User: The target is NrdH-redoxin from a Thorarchaeota archaeon.

Target sequence: MKATVYIAPQCPHAAKLIEFLAANGVEMEKKSILDGDNVVRELFEVSKQRAVPVAVIDGEVFVGFDRRVERRLKRKLEGTGSV

Starting nanobody, numbered sequentially: QVQLVESGGGLVQAGGSLRLSCAASGAISGLGMITWFRQAPGKEREFVAAVYLSTGGTTYLPSVKGRFTISRDNAKNTVYLQMSSLKPEDTAVYYCGGSELLPGGMMLFVKYWGQGTQVTVSS

Folding the sequences together gives this model.
């Protein structure tokens, strides 16, 4: 299972999301909104907002990382194995 | 309802130093990150340095790393950009931007902008 993850450097919630996905064997393509305006535009196109972090997995968008988002991610990942 | 005001810009010779200030006022408890950007005439705005206000973690544009230092004074609600070993290519308008913390483990990048301060480095 592969995720696209939009982040800003030094955001603690981005670090927690990355650690969670890695611990669950999710491959990540990480994109920093500090790398340019094109990344910010891409973030807006896929999520319809500009906050970070954002994960996109199988077309499903997860905005932020708190306990509710963690539970949603766990449920999505339980139905699929990373092989 | 956050206001950001930059100051400290000016004219300096190559190799010189300047310290920029970004003073924050208003509803500042919601700020998560202060970021310095710069824009030279005819160029896209580029990231320079950022500090995450809860941890003090910093990050820099590679071409300024080792020459520029971002720091803060919480008592004054001010973030500084100390610029040393300045080069003509550092000439730009420097802006500070403020990111807003949101519920749900989110941060809105960048919600508040200052007016900018001109830095001119002569050879």
């Amino acid at each position: 299972m592969k995720a696209t993850v939009y982040i800003a450097p030094q955001c603690p919630h981005a670090a927690k999301l990355i650690e969670f996905l890695a611990a669950n064997g999710v491959e990540m393509e990480k994109k920093s909104i500090l790398d340019g305006d094109n990344v910010v535009r891409e973030l807006f196109e896929v999520s319809k907002q500009r906050a970070v972090p954002v994960a996109v997995i199988d077309g499903e968008v997860f905005v932020g990382f708190d306990r509710r988002v963690e539970r949603r991610l766990k449920r999505k990942l339980e139905g699929t194995g990373s092989v | 309802q956050v206001q950001l005001v930059e100051s400290g810009g000016g004219l300096v010779q190559a190799g010189g130093s300047l310290r920029l200030s970004c003073a924050a006022s208003g509803a500042i408890s919601g700020l998560g990150m202060i970021t310095w950007f710069r824009q030279a005439p005819g160029k896209e705005r580029e990231f320079v340095a950022a500090v995450y206000l809860s941890t003090g973690g910093t990050t820099y544009l590679p071409s300024v790393k080792g020459r520029f230092t971002i720091s803060r004074d919480n008592a004054k609600n001010t973030v500084y950009l100390q610029m040393s070993s300045l080069k003509p290519e550092d000439t730009a308008v420097y802006y500070c931007g403020g990111s807003e913390l949101l519920p749900g483990g989110m941060m809105l990048f960048v919600k508040y902008w200052g007016q900018g301060t001109q830095v001119t480095v002569s050879s």

Model: Every structure and binding effect discussed here is computed rather than measured.

User: The first trial combines binder mutations G104->E and F109->G, both in CDR3. G104 forms a backbone hydrogen bond with target F65, and F109 rests against target I33 and L34. Tell me what they do to predicted affinity.

Model: They lower it sharply, leaving no reliable binding geometry. Losing a hydrophobic ring or a flexible glycine could each be responsible.

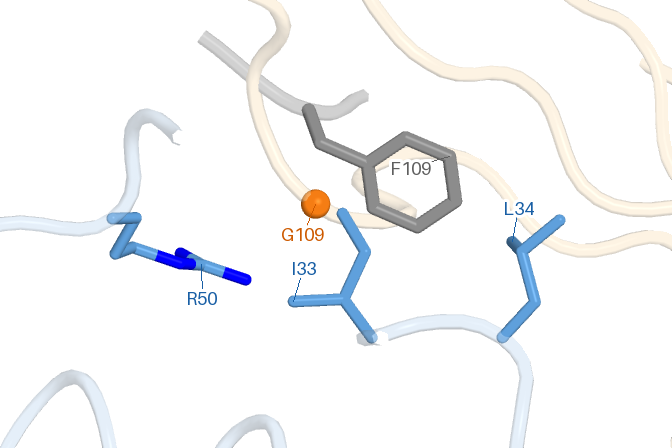
F109->G near target I33, L34 and R50, with the old side chain gray, the new one orange and target residues blue. In every panel, a dashed line is a polar contact in that particular model; some don't hold up in repeat predictions, and the text doesn't count them.

User: Binder M107 pairs its backbone with target V52. Is M107->V worth pursuing?

Model: No, it is predicted to bind worse. Valine keeps that bond and touches target C11, but binder G104 trades its bond to target F65 for one to H13, and binder F109 leaves target L34. Branching next to the backbone may shift the loop.

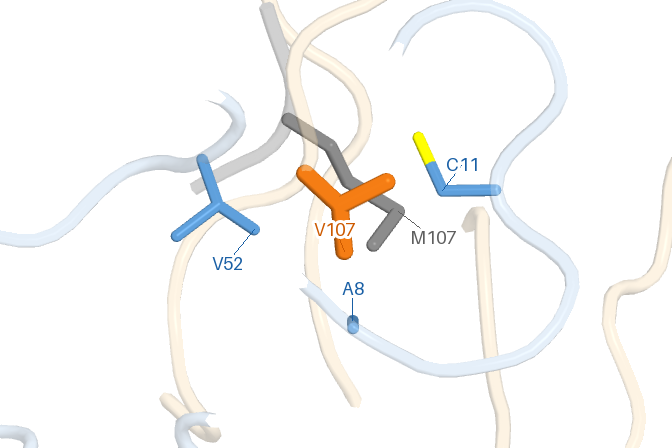
M107->V with target A8, C11 and V52.

User: In CDR2, binder Y52 lies against target Q10, C11 and P12, while G57 grazes Q10. How would binding shift with Y52->L and G57->A?

Model: It would likely weaken. Both new residues touch Q10, but position 52 loses C11, and binder G104 again loses target F65. Leucine may cover this loop less well than a ring, though alanine could share the blame.

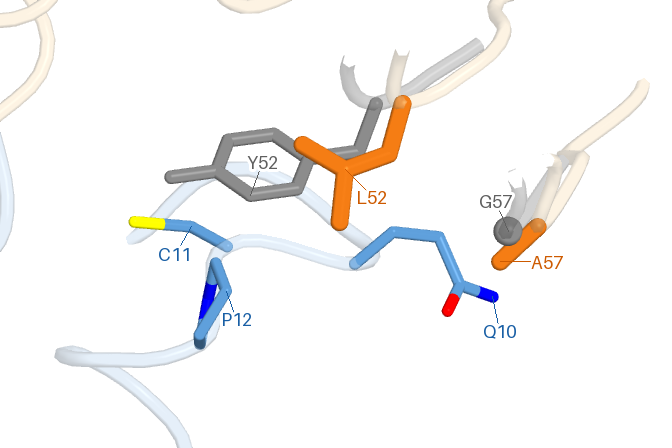
Y52->L and G57->A with target Q10, C11 and P12.

User: Binder G104 bonds to target F65, and M106 contacts target A51, V63 and G64. Classify the predicted effect of G104->Y with M106->N on binding.

Model: Greatly decreased. Both replacements only skim the target, and the bond from 104 disappears. Tyrosine may crowd the turn, or asparagine may be too short and polar for this patch.

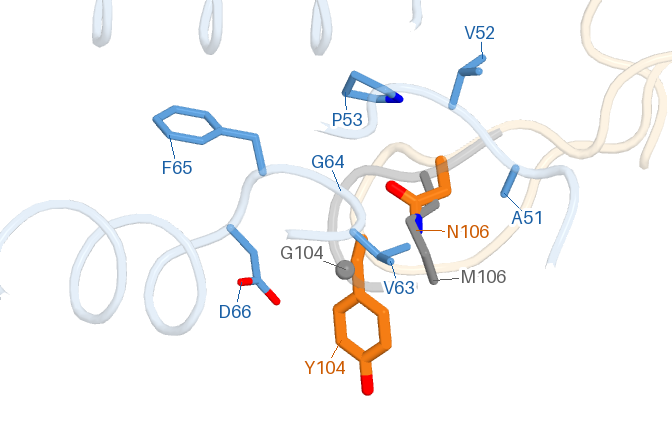
G104->Y and M106->N with target A51, V63, G64 and F65.

User: Would F109->W, at the binder ring touching target I33 and L34, disrupt binding?

Model: Yes, predicted binding weakens. Tryptophan keeps both contacts, reaches target V40 and adds a backbone bond with R50, so the contacts don't explain the loss.

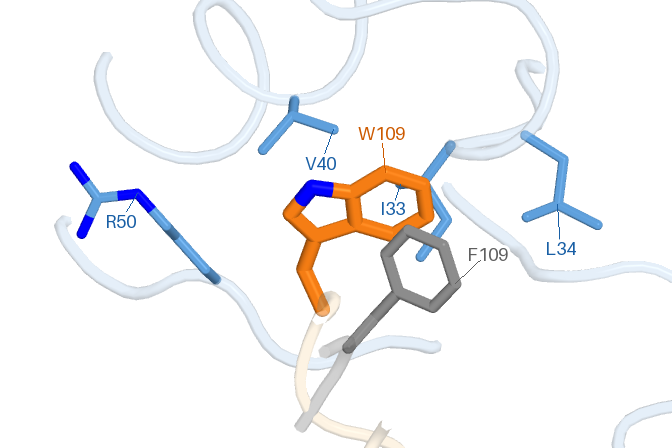
F109->W with target I33, L34, V40 and R50.

User: Binder Y52 covers target Q10 through P12, and F109 meets target I33 and L34. Tell me what Y52->F with F109->E does to modelled affinity.

Model: It falls steeply, and no placement of the binder is trustworthy. A charge against hydrophobic residues is the likelier cause, but neither mutation is isolated.

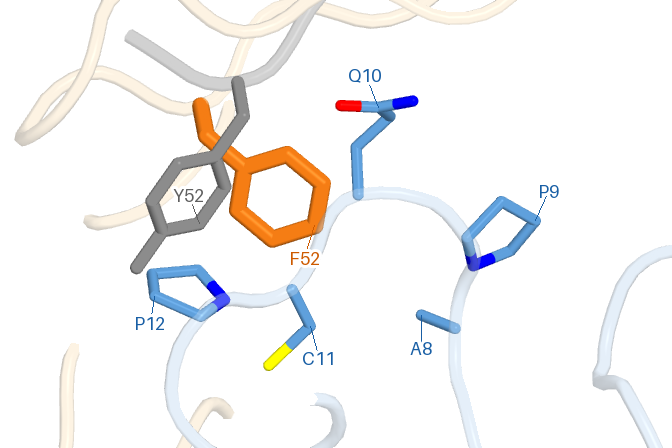
Y52->F beside target A8 through P12.

User: Binder T59 in CDR2 touches target P9, and M106 touches target A51, V63 and G64. Is T59->N with M106->R worth pursuing?

Model: Yes, the pair is predicted to bind better and becomes the best design so far. Asparagine adds a hydrogen bond to P9's backbone, while arginine keeps A51 and V63, perhaps because its long stem can stand in for methionine. Either could supply the gain.

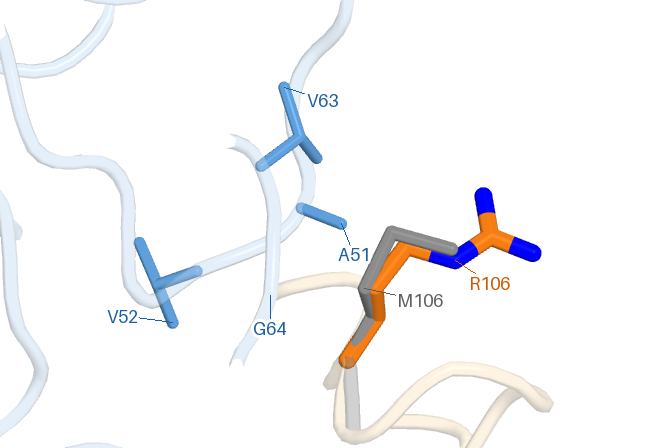
M106->R with target A51, V52, V63 and G64.

User: Binder F109 now sits against target I33, L34 and V40. How would binding shift with F109->Y?

Model: It would probably hold steady. The contacts are the same, suggesting the hydroxyl is tolerated but adds little. Phenylalanine stays.

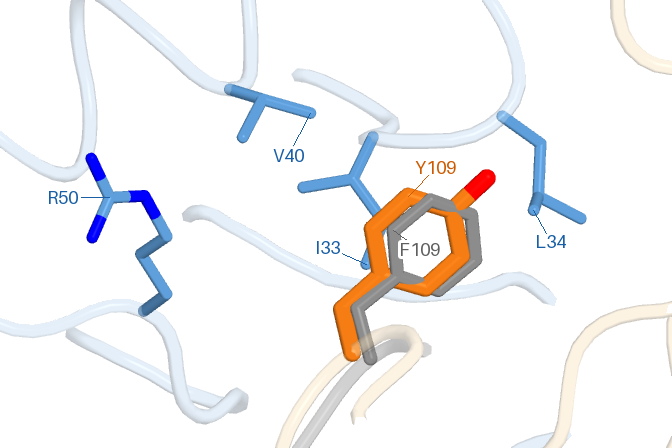
F109->Y with target I33, L34, V40 and R50.

User: Binder L101 in CDR3 has no consistent target contact. Classify the predicted effect of L101->Y on binding.

Model: Increased, so it joins the best design so far. Tyrosine reaches target H13, and ring against ring may explain the benefit. Binder F109 also gains a backbone bond with target R50, and M107 settles against target V52, although binder Y52 loses target P12.

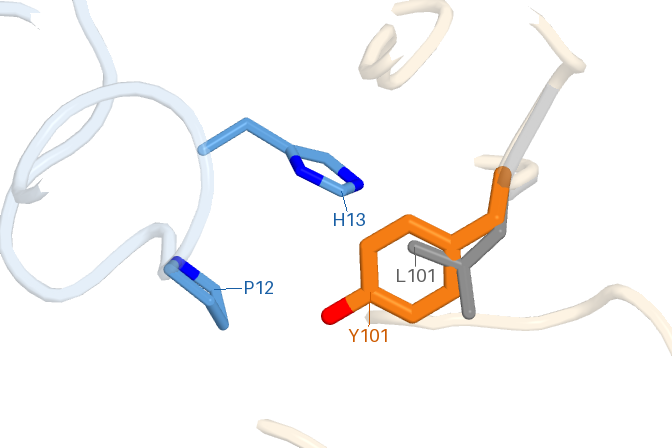
L101->Y with target P12 and H13.

User: Binder F109 touches target I33, L34 and V40 and bonds to R50's backbone. Would F109->L disrupt binding?

Model: Yes, it is expected to weaken. Leucine keeps the bond and leans on target R50 and V52 but loses L34. It seems hydrophobicity alone cannot replace the ring.

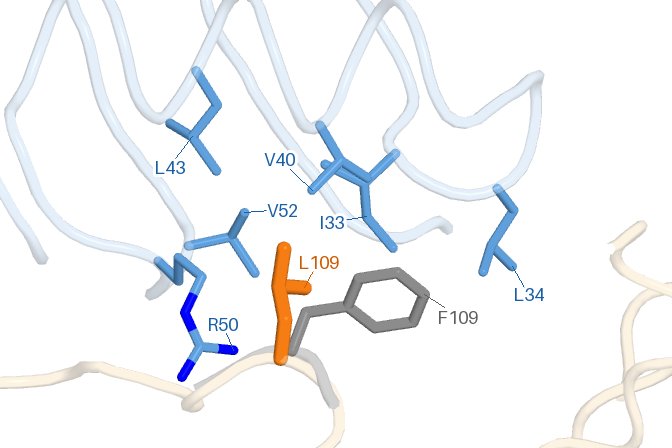
F109->L with target I33, L34, V40, R50 and V52.

User: Binder Y52 now touches target Q10 and C11 and hydrogen-bonds to the backbones of P9 and C11. Tell me what Y52->W does to predicted affinity.

Model: It raises it, and the mutation enters the best design so far. Tryptophan spans target A8 through P12 and retains the P9 bond. Broader coverage probably outweighs both the lost C11 bond and a new, repulsive approach of binder E44 to target D37.

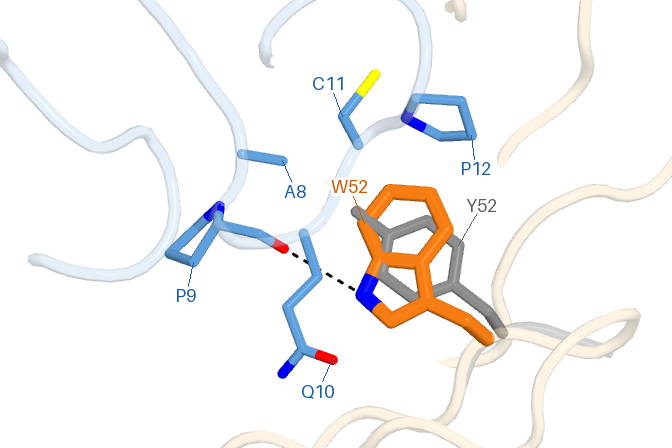
Y52->W with target A8 through P12.

User: Binder M107 rests on target V52 and pairs with its backbone. Is M107->L worth pursuing?

Model: Not for binding, which is predicted to be about the same, so methionine remains. Leucine preserves both interactions, perhaps because it branches farther from the backbone than valine.

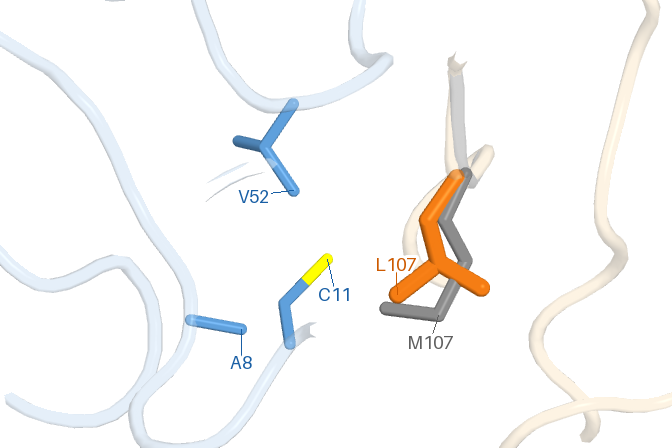
M107->L with target A8, C11 and V52.

User: Binder F109 still contacts target I33, L34, V40 and R50. How would binding shift with F109->V?

Model: It would likely weaken. Like leucine, valine holds the R50 bond and gains target V52 but gives up L34, apparently lacking the reach.

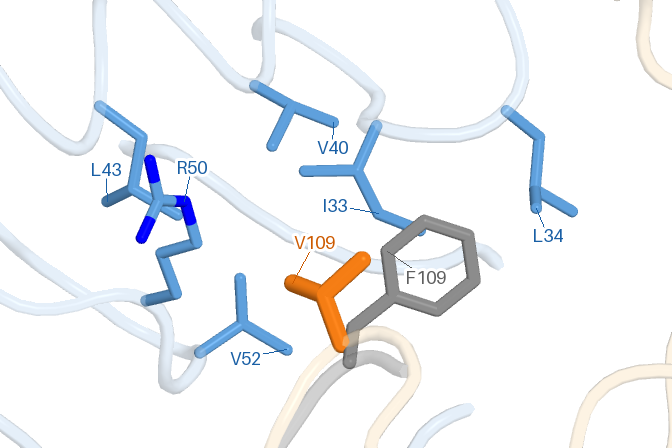
F109->V with target I33, L34, V40, R50 and V52.

User: Binder M107 meets target V52, and F109 meets target I33, L34, V40 and R50. Classify the predicted effect of M107->L with F109->V on binding.

Model: Decreased. Leucine keeps V52, while valine again misses L34. The single mutations point to valine as the cause.

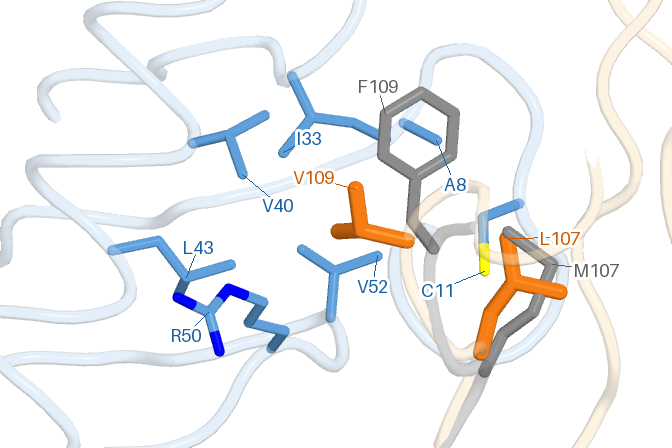
M107->L and F109->V with target I33, V40, R50 and V52.

User: Binder Y101 now lies against target P12 and H13. Would Y101->W disrupt binding?

Model: No, predicted binding looks undisturbed. Tryptophan adds target C11 without clear benefit, suggesting either aromatic suffices. Tyrosine is retained.

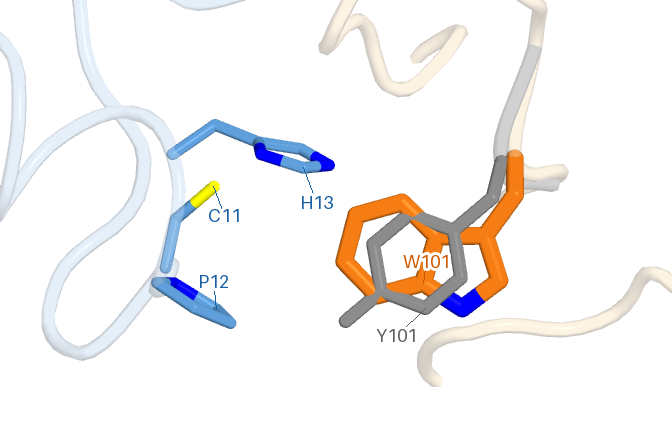
Y101->W with target C11, P12 and H13.

User: Binder N59 now touches target L34, and Y101 touches target P12 and H13. Tell me what N59->K with Y101->I does to predicted affinity.

Model: It drops substantially. Lysine contacts P9 instead of L34, isoleucine has no lasting contact, and binder W52 loses target A8. Removing the ring plausibly undoes its earlier benefit, but lysine may contribute.

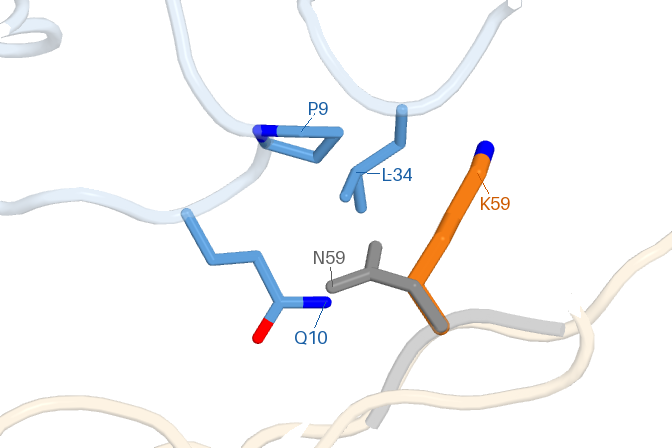
N59->K with target P9, Q10 and L34.

User: Which design is best overall, and what does this target want?

Model: The best carries Y52->W, T59->N, L101->Y and M106->R. It is predicted to bind far better than the start, with a confidently modelled interface.

Final sequence: QVQLVESGGGLVQAGGSLRLSCAASGAISGLGMITWFRQAPGKEREFVAAVWLSTGGTNYLPSVKGRFTISRDNAKNTVYLQMSSLKPEDTAVYYCGGSEYLPGGRMLFVKYWGQGTQVTVSS

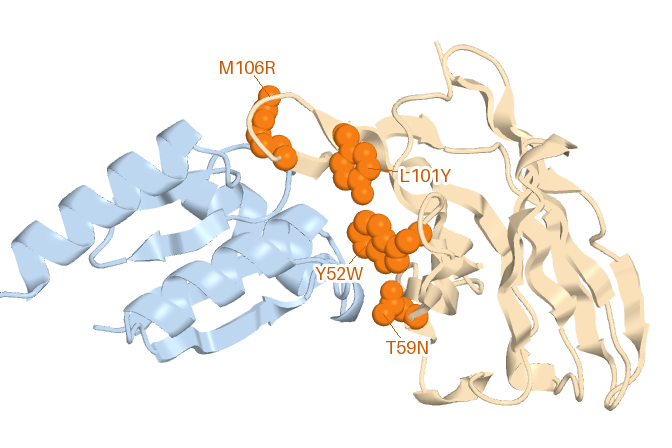
The whole final complex, with the target pale blue, the binder pale orange and the changed side chains as orange spheres.

The predictions favor aromatics at three binder positions: tryptophan at 52 across target A8 through P12, tyrosine or tryptophan at 101 against target P12 and H13, and phenylalanine or tyrosine at 109 against target I33, L34 and V40. They also favor preserving CDR3's backbone bonds, from binder G104 and G105 to target F65, from 107 to target V52 and from 109 to target R50. Methionine or leucine suits 107, and binder N59 and R106 are supported only as a pair.

The predictions argue against valine at 107 and against leucine, valine or tryptophan at 109. Replacing G104, or putting glycine or glutamate at 109, also looks risky, though that evidence comes only from paired mutations.